Client: The target is FabZ, a bacterial 3-hydroxyacyl-[acyl-carrier-protein] dehydratase: MSNDKPFDLKAPLDINQIREILPHRYPFLLVDRIDEISETRVVGTKCVTMNEWFFQGHFPQRPVMPGVLMIEAMAQVGAVLALAREGGNSLALLAGVDQAKFRRIVQPGDVLRIEVEETYRRKTIGKTAGKIYANGELACEAIITFALSVQEK

The starting design is a 70-residue minibinder: GYKLTKRQREIIANMIQRMRILFELAKKQKLDDGYDMDEMLKQMGIALDDDGKIVVLDKEKFEAFLASIN

Predicted complex (target, then binder):
């Protein structure tokens, strides 16, 4: 109780509110909106569009969202929750990714629903279980271990 | 050369650390053929040399990125 930081975010969060929490920017910021957020769960949206830089090289003949960027988007949605309880200078380190599975191709025109549940948190280390749905179909799932870097000013 | 603030250094280091973990996953699971970390870094206007140090490839892109993270 005495060590808990009050949770005070209420969804929905637009991109400007997300930019206040996440330090990421173009071209590495992959979350467009937060639809739901509570103490242990966060849900975000990413709209996948043809104008995204990574489709130039992946692949010129067939646009396919790279699997690593799906994992990064999942991690960024989770980081909104993880960083919401911390001071604004904290950073989320990606300490591990386990059991990553990719179940369908994601392409321009897909709208991703990114569901993240925080399953473990102790001090500055935690784990999340994440799932990404493309238009209602499961596209990706993984377990992400994160570590918060407490920053001094 | 660029003089980065402490915060800019920390954010860039964090992004690079995340990218390294992601590309180790890609290697382990044999995914994302034809996609690599160099392409991501080029979008920020940078590369990493053999010692892991930042090399600025595109001054305009890198300065725009730095301005966005202040």
């Amino acid at each position: 109780m005495s060590n808990d930081k009050p949770f005070d975010l209420k969804a929905p969060l637009d991109i400007n509110q997300i930019r206040e929490i996440l330090p990421h920017r173009y071209p590495f910021l992959l979350v467009d909106r937060i639809d739901e957020i509570s103490e242990t769960r966060v849900v975000g949206t990413k709209c996948v569009t043809m104008n995204e830089w990574f489709f130039q090289g992946h692949f010129p003949q067939r646009p396919v969202m790279p699997g690593v960027l799906m994992i990064e988007a999942m991690a960024q949605v989770g980081a909104v929750l993880a960083l919401a309880r911390e001071g604004g200078n904290s950073l989320a380190l990606l300490a591990g990714v386990d059991q990553a599975k990719f179940r369908r191709i994601v392409q321009p025109g897909d709208v991703l629903r990114i569901e993240v549940e925080e399953t473990y948190r102790r001090k500055t280390i935690g784990k999340t279980a994440g799932k990404i749905y493309a238009n209602g179909e499961l596209a990706c799932e993984a377990i992400i271990t994160f570590a918060l870097s407490v920053q001094e000013k | 050369g660029y003089k980065l603030t402490k915060r800019q250094r920390e954010i860039i280091a964090n992004m690079i650390q995340r990218m390294r973990i992601l590309f180790e996953l890609a290697k382990k699971q044999k995914l994302d053929d034809g996609y690599d970390m160099d392409e991501m870094l080029k979008q920020m206007g940078i590369a990493l040399d053999d010692d892991g140090k930042i090399v600025v490839l595109d001054k305009e892109k890198f300065e725009a990125f730095l301005a966005s993270i202040n």

How does it sit?

Consultant: The structures are computer models, and all effects on binding are predicted from them, not measured. The binder's first helix lies across target F28, V68 and the stretch from L91 to A100, with binder R18 forming a salt bridge to target E72. The following loop meets target P66 and G67, the second helix covers target P27, F28 and W53, and the tail rests on target R25.

Client: The first step is A26→Q/Q29→Y, in the first helix. A26 grazes target V68, and Q29 hydrogen-bonds to the backbone of target A100. Would binding suffer?

Consultant: No, it is predicted to improve, and this becomes the parent sequence for the next step. Y29 bonds to the target backbone at Q99 and A100 and packs against A100 and F102, while Q26 still only grazes target V68. The added ring plausibly helps, though the two replacements are not separated.

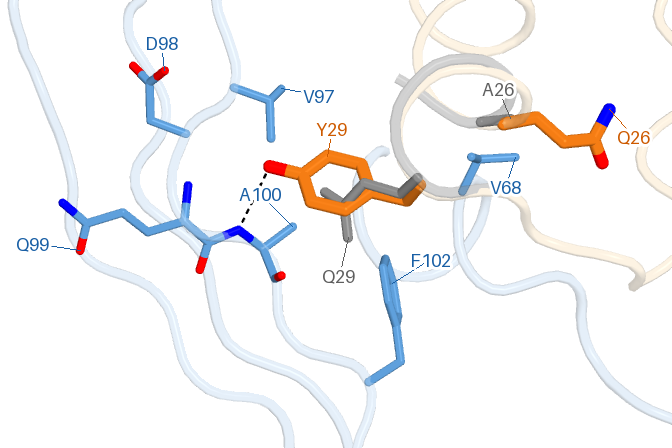
Binder Q29→Y and A26→Q, with old side chains gray, new ones orange, and target residues including V68, A100 and F102 blue. The close-ups each come from a single predicted structure, whose polar contacts are dashed; the text goes by what most predictions agree on, which may be fewer bonds.

Client: In the second helix, E39 touches target W53, and M40 touches target F28 and W53. Would E39→Q/M40→D bind weaker than the parent sequence, or stronger?

Consultant: Much weaker, by prediction. Those contacts persist, and D40 even hydrogen-bonds to target W53. Putting a charge against two aromatic rings probably costs more than that bond repays, though Q39 may contribute.

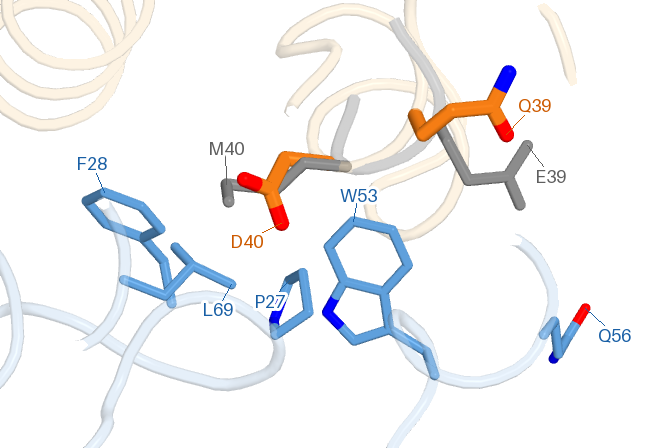
M40→D and E39→Q near target P27, F28 and W53.

Client: L22, in the first helix, lies against target V68 and E72. Is L22→Y bad news for binding?

Consultant: Yes, the prediction is very bad news. Tyrosine keeps both neighbours, reaches target I71 and L94, and hydrogen-bonds to target E72. The added contacts do not explain the loss; perhaps the ring is too bulky for this spot.

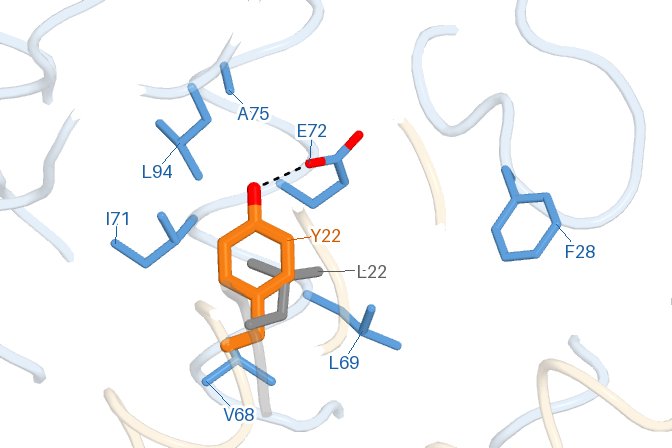
L22→Y among target V68, I71, E72 and L94.

Client: E10, early in that helix, touches target Q151. What's the binding outcome of E10→A?

Consultant: A predicted improvement, so A10 joins the parent sequence. It still touches target Q151, while binder R7 stops packing against target N89. The contacts offer no clear reason, but shedding a flexible, charged side chain may help.

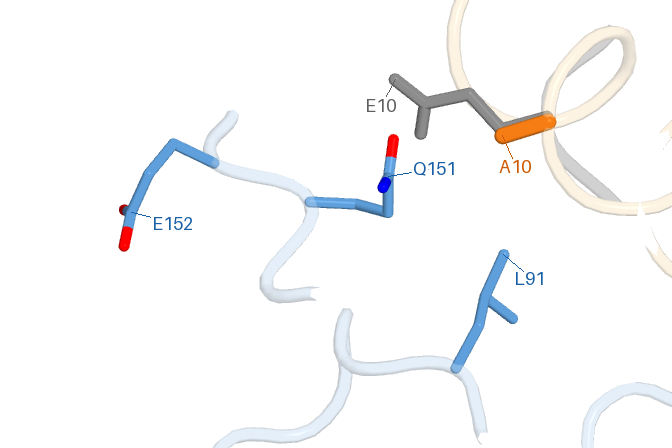
E10→A beside target L91, Q151 and E152.

Client: N14 touches target L91 and bonds to the A92 backbone, Q17 bonds to target L94's backbone, L25 touches target V97, and G34 skims target H58, F59 and P66. Could N14→F/Q17→V/L25→V/G34→S boost affinity?

Consultant: No, predicted binding falls. F14 spreads over target P23, H24, L91 and L93, V25 adds target V68, S34 stays peripheral, and V17 has no lasting contact. Neither F14 nor V17 has a side chain that can hydrogen-bond, which may contribute.

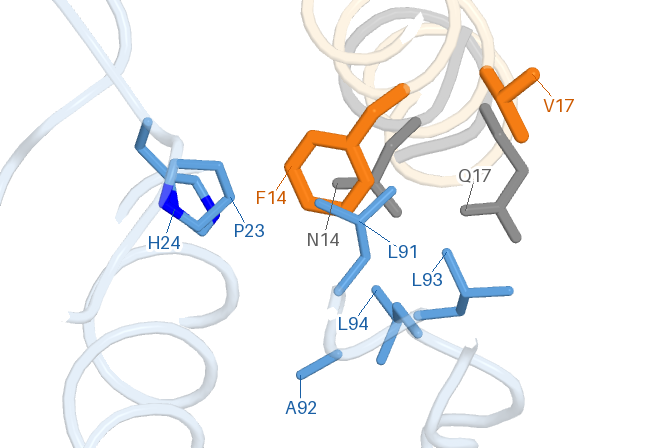
N14→F and Q17→V near target P23, H24 and L91 to L94.

Client: L22 meets target V68 and E72, and L31, in the loop, meets target G67 and F102. With L22→Y/L31→N, would binding suffer?

Consultant: Yes, it is expected to suffer badly. Y22 again reaches target I71 and L94, while N31 loses hold of the target. The tyrosine alone gives a large drop, so the share of N31 is unclear.

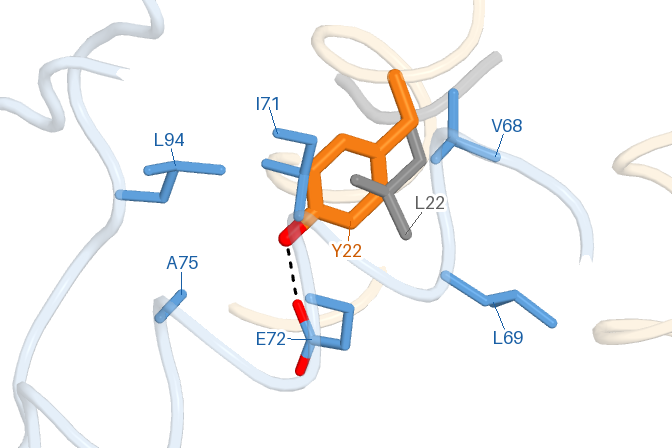
L22→Y with target V68, I71, E72 and L94.

Client: Take L22 again, along with loop residue D36, which brushes target W53. Would L22→I/D36→F bind weaker or stronger?

Consultant: Weaker, the models suggest. I22 keeps leucine's partners and F36 gains target W53, H58 and P66, but binder Y35 loses target P66, V68 and L69. The new ring may displace its neighbour, or isoleucine's branching may fit less well.

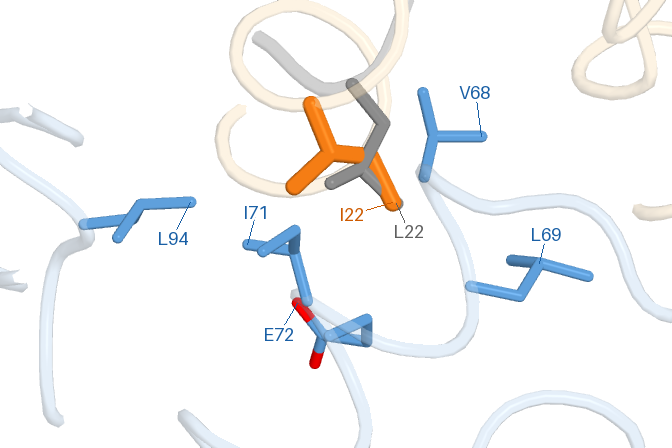
L22→I near target V68, I71 and E72.

Client: A10 touches target Q151, D33 touches target P66 and bonds to the G67 backbone, G34 skims target H58, and I69 rests on target R25. Is A10→V/D33→S/G34→N/I69→M bad news?

Consultant: Yes, predicted binding drops sharply. V10 shifts to target L91 and the N34 backbone bonds to target H58, but S33 and M69 make only glancing contact. A looser loop and tail could be responsible, though no single replacement can be blamed.

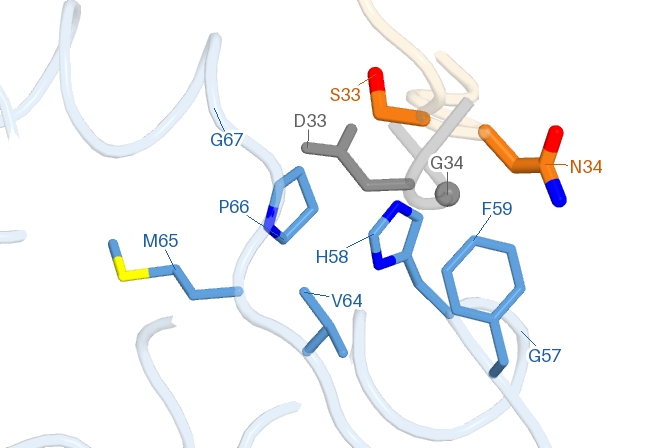
D33→S and G34→N near target H58, P66 and G67.

Client: What's the outcome of L22→Y alone, at that same position against target V68 and E72, now that the parent sequence has A10?

Consultant: Again a large predicted reduction. The same extra packing and bond to target E72 appear, which suggests that fit matters more here than reaching additional residues.

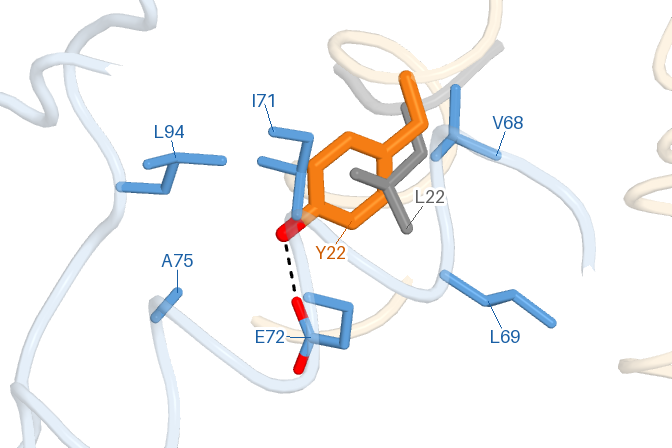
L22→Y amid target V68, E72, A75 and L94.

Client: A10 touches target Q151, Q17 bonds to target L94, Y29 engages target A100 and F102, and S68 holds target R25. Could A10→E/Q17→N/Y29→Q/S68→A boost binding?

Consultant: No, it is predicted to reduce it greatly. N17, Q29 and A68 preserve the hydrogen bonds, but the ring's packing disappears and E10 hardly reaches the target. Undoing replacements from both earlier gains is the likely cause.

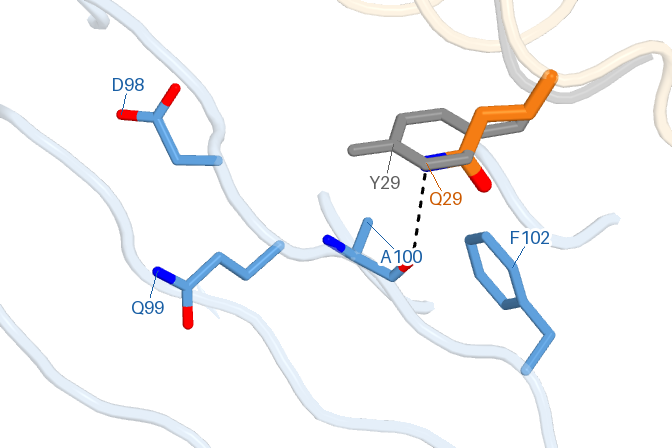
Y29→Q beside target Q99, A100 and F102.

Client: I11 sits on target P23, while Q43, in the second helix, bonds to target Y26 and touches P27 and W53. Would binding suffer with I11→T/Q43→M?

Consultant: Yes, heavily, according to the prediction. Both keep their packing partners, but M43 lacks the bond to target Y26, and binder R7 and N14 lose their bonds to the target backbone. Those losses may matter, as may threonine's smaller nonpolar surface.

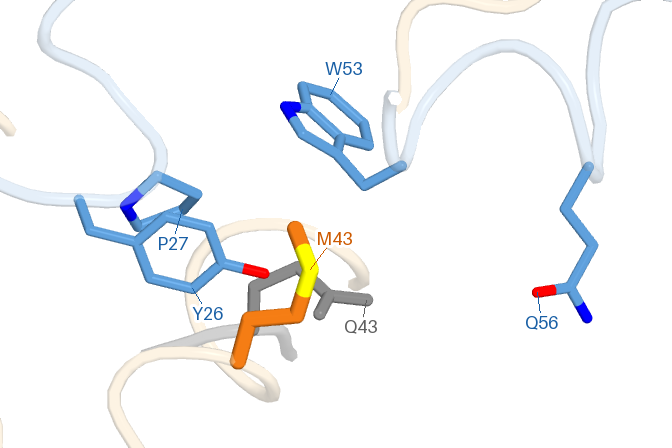
Q43→M near target Y26, P27 and W53.

Client: Q26 grazes target V68, and Y29 lies against target A100 and F102. Would Q26→A/Y29→Q bind weaker or stronger?

Consultant: Far weaker, in the models. Q29 retains the bond to target A100's backbone without the packing. This reverses the first step and supports the idea that the ring supplies something the hydrogen bond alone cannot.

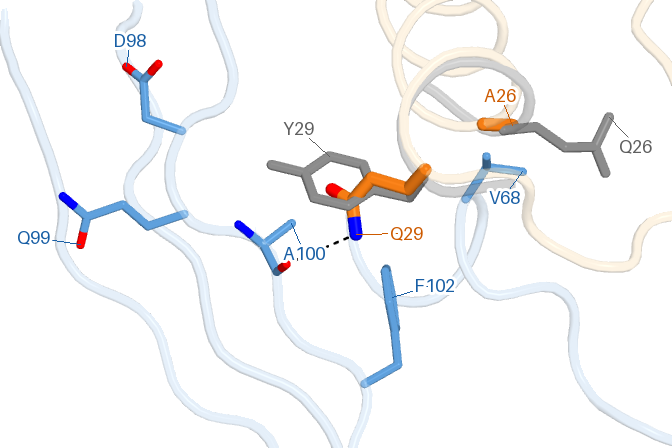
Y29→Q and Q26→A with target V68, A100 and F102.

Client: N14 engages target L91 and A92, F23 has no stable contact, E39 touches target W53, and F65, in the third helix, brushes target Y26. Is N14→D/F23→E/E39→A/F65→Y bad news?

Consultant: No, it is good news for predicted binding, and all four enter the parent sequence. D14 trades its old contacts for target L93, E23 stays off the target, A39 skims target W53, and Y65 skims target R25 and Y26. Binder R18 gains packing against target H24, which may help, but the contacts do not reveal which replacement matters.

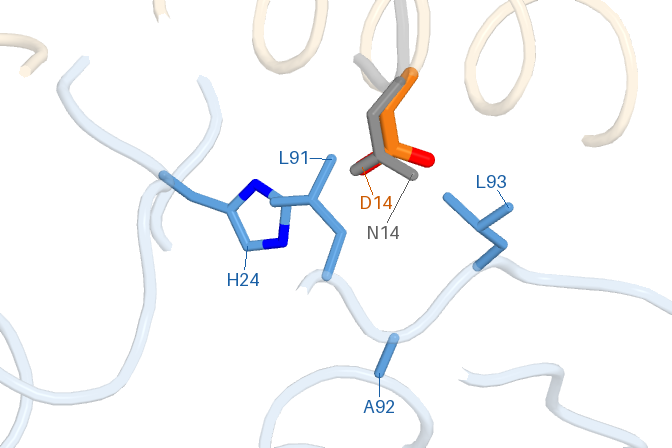
N14→D near target H24, L91, A92 and L93.

Client: M15, in the first helix, leans on target F28. What's the outcome of M15→T?

Consultant: No meaningful predicted shift, so the parent sequence keeps M15. Threonine still touches target F28, as binder L22 now does too, so a shorter side chain seems tolerable here.

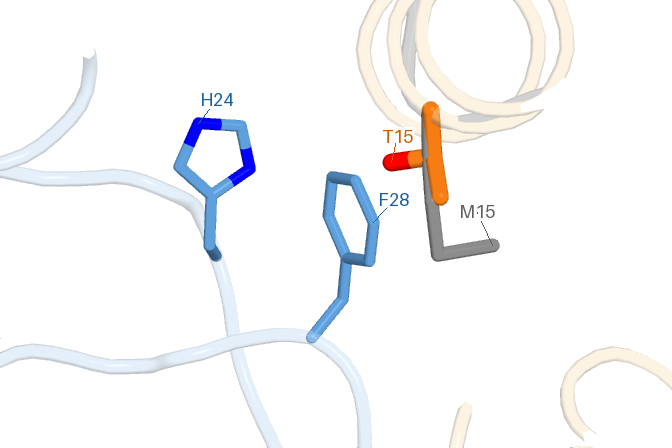
M15→T beside target H24 and F28.

Client: K6 just reaches target E152, and Y35, in the loop, covers target P66, V68 and L69. Could K6→E/Y35→N boost binding?

Consultant: No, computed binding falls steeply. Neither new residue keeps a steady contact, and binder D33 lets go of target P66 and G67. The ring probably anchors the loop, although E6 could also be repelled by target E152.

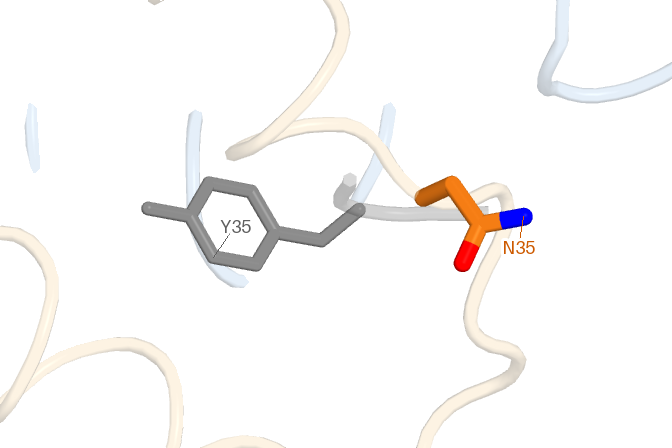
Y35→N, with the parent binder laid onto the new pose and no target residue near enough to draw.

Client: R18 pairs with target E72, bonds to the A92 backbone and touches H24, F28 and L94. L31 meets target F102, D33 holds target H58, P66 and G67, and M44 meets target P27. Would binding suffer with R18→L/L31→A/D33→E/M44→L?

Consultant: Yes, severely, by prediction. The variant cannot be placed reliably, so its contacts are unknown. Leucine cannot form arginine's salt bridge, a plausible cause, but three other replacements come with it.

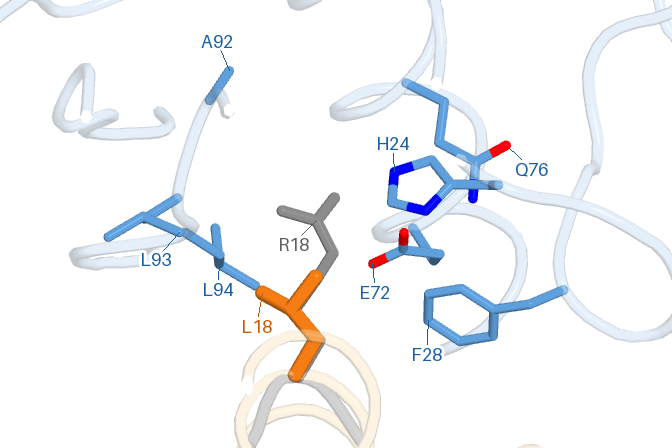
R18→L, with the variant laid onto the earlier design's pose, near target H24, F28, E72 and A92.

Client: L25 touches target V97, and L31 touches target F102. Would L25→E/L31→K bind weaker or stronger?

Consultant: Much weaker is the expectation. E25 stays against target V97, K31 comes away, and binder Y29 loses its bond to target A100. Charged side chains probably suit this nonpolar patch poorly.

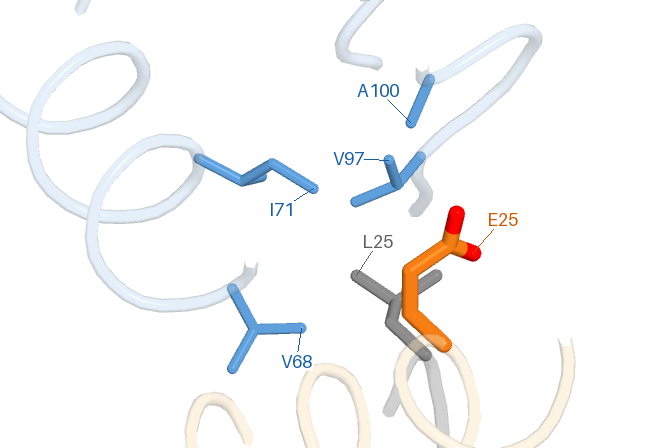
L25→E near target V68, I71, V97 and A100.

Client: Is L25→Y alone, at that contact with target V97, bad news?

Consultant: Yes, predicted binding is far poorer. Y25 still touches target V97, but binder Y29 loses its bond to target A100 and its contact with F102, and binder Y35 leaves target P66. The larger ring may push these neighbours out of place.

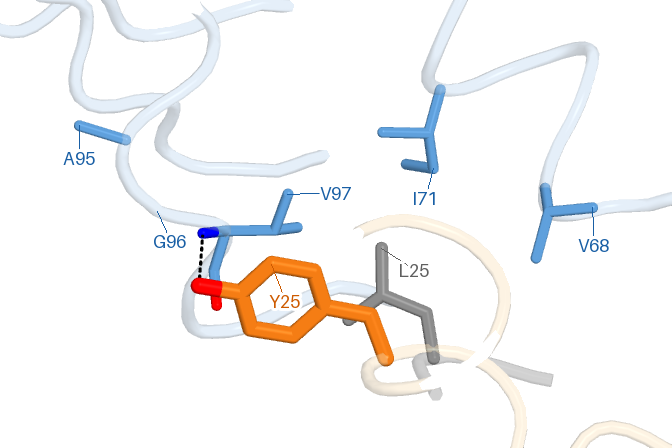
L25→Y near target V68, I71 and V97.

Client: Which design comes out best, and what does this target want?

Consultant: The best carries E10→A/N14→D/F23→E/A26→Q/Q29→Y/E39→A/F65→Y. It has a confidently modelled interface and is predicted to bind far better than the start: GYKLTKRQRAIIADMIQRMRILEELQKKYKLDDGYDMDAMLKQMGIALDDDGKIVVLDKEKFEAYLASIN

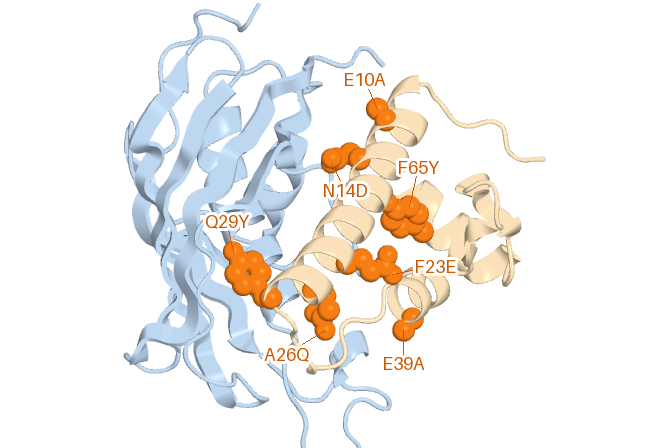
The final complex, with the target pale blue, the binder pale orange, and side chains that differ from the start as orange spheres.

In the binder's first helix, the predictions favor leucine at 22, against target V68 and E72, and at 25, against target V97. Single replacements argue against tyrosine at either, favor alanine over glutamate at 10, and allow threonine at 15.

The remaining preferences are inferred from combined replacements. The predictions favor arginine at 18 for target E72, tyrosine at 29 and leucine at 31 for target F102, and a loop with aspartate at 33 and tyrosine at 35 around target P66. In the second helix, they favor methionine at 40 against target F28 and W53, and glutamine at 43 bonding to target Y26. They discourage charges at binder positions 25, 31 and 40, and extra bulk that disturbs neighbouring contacts.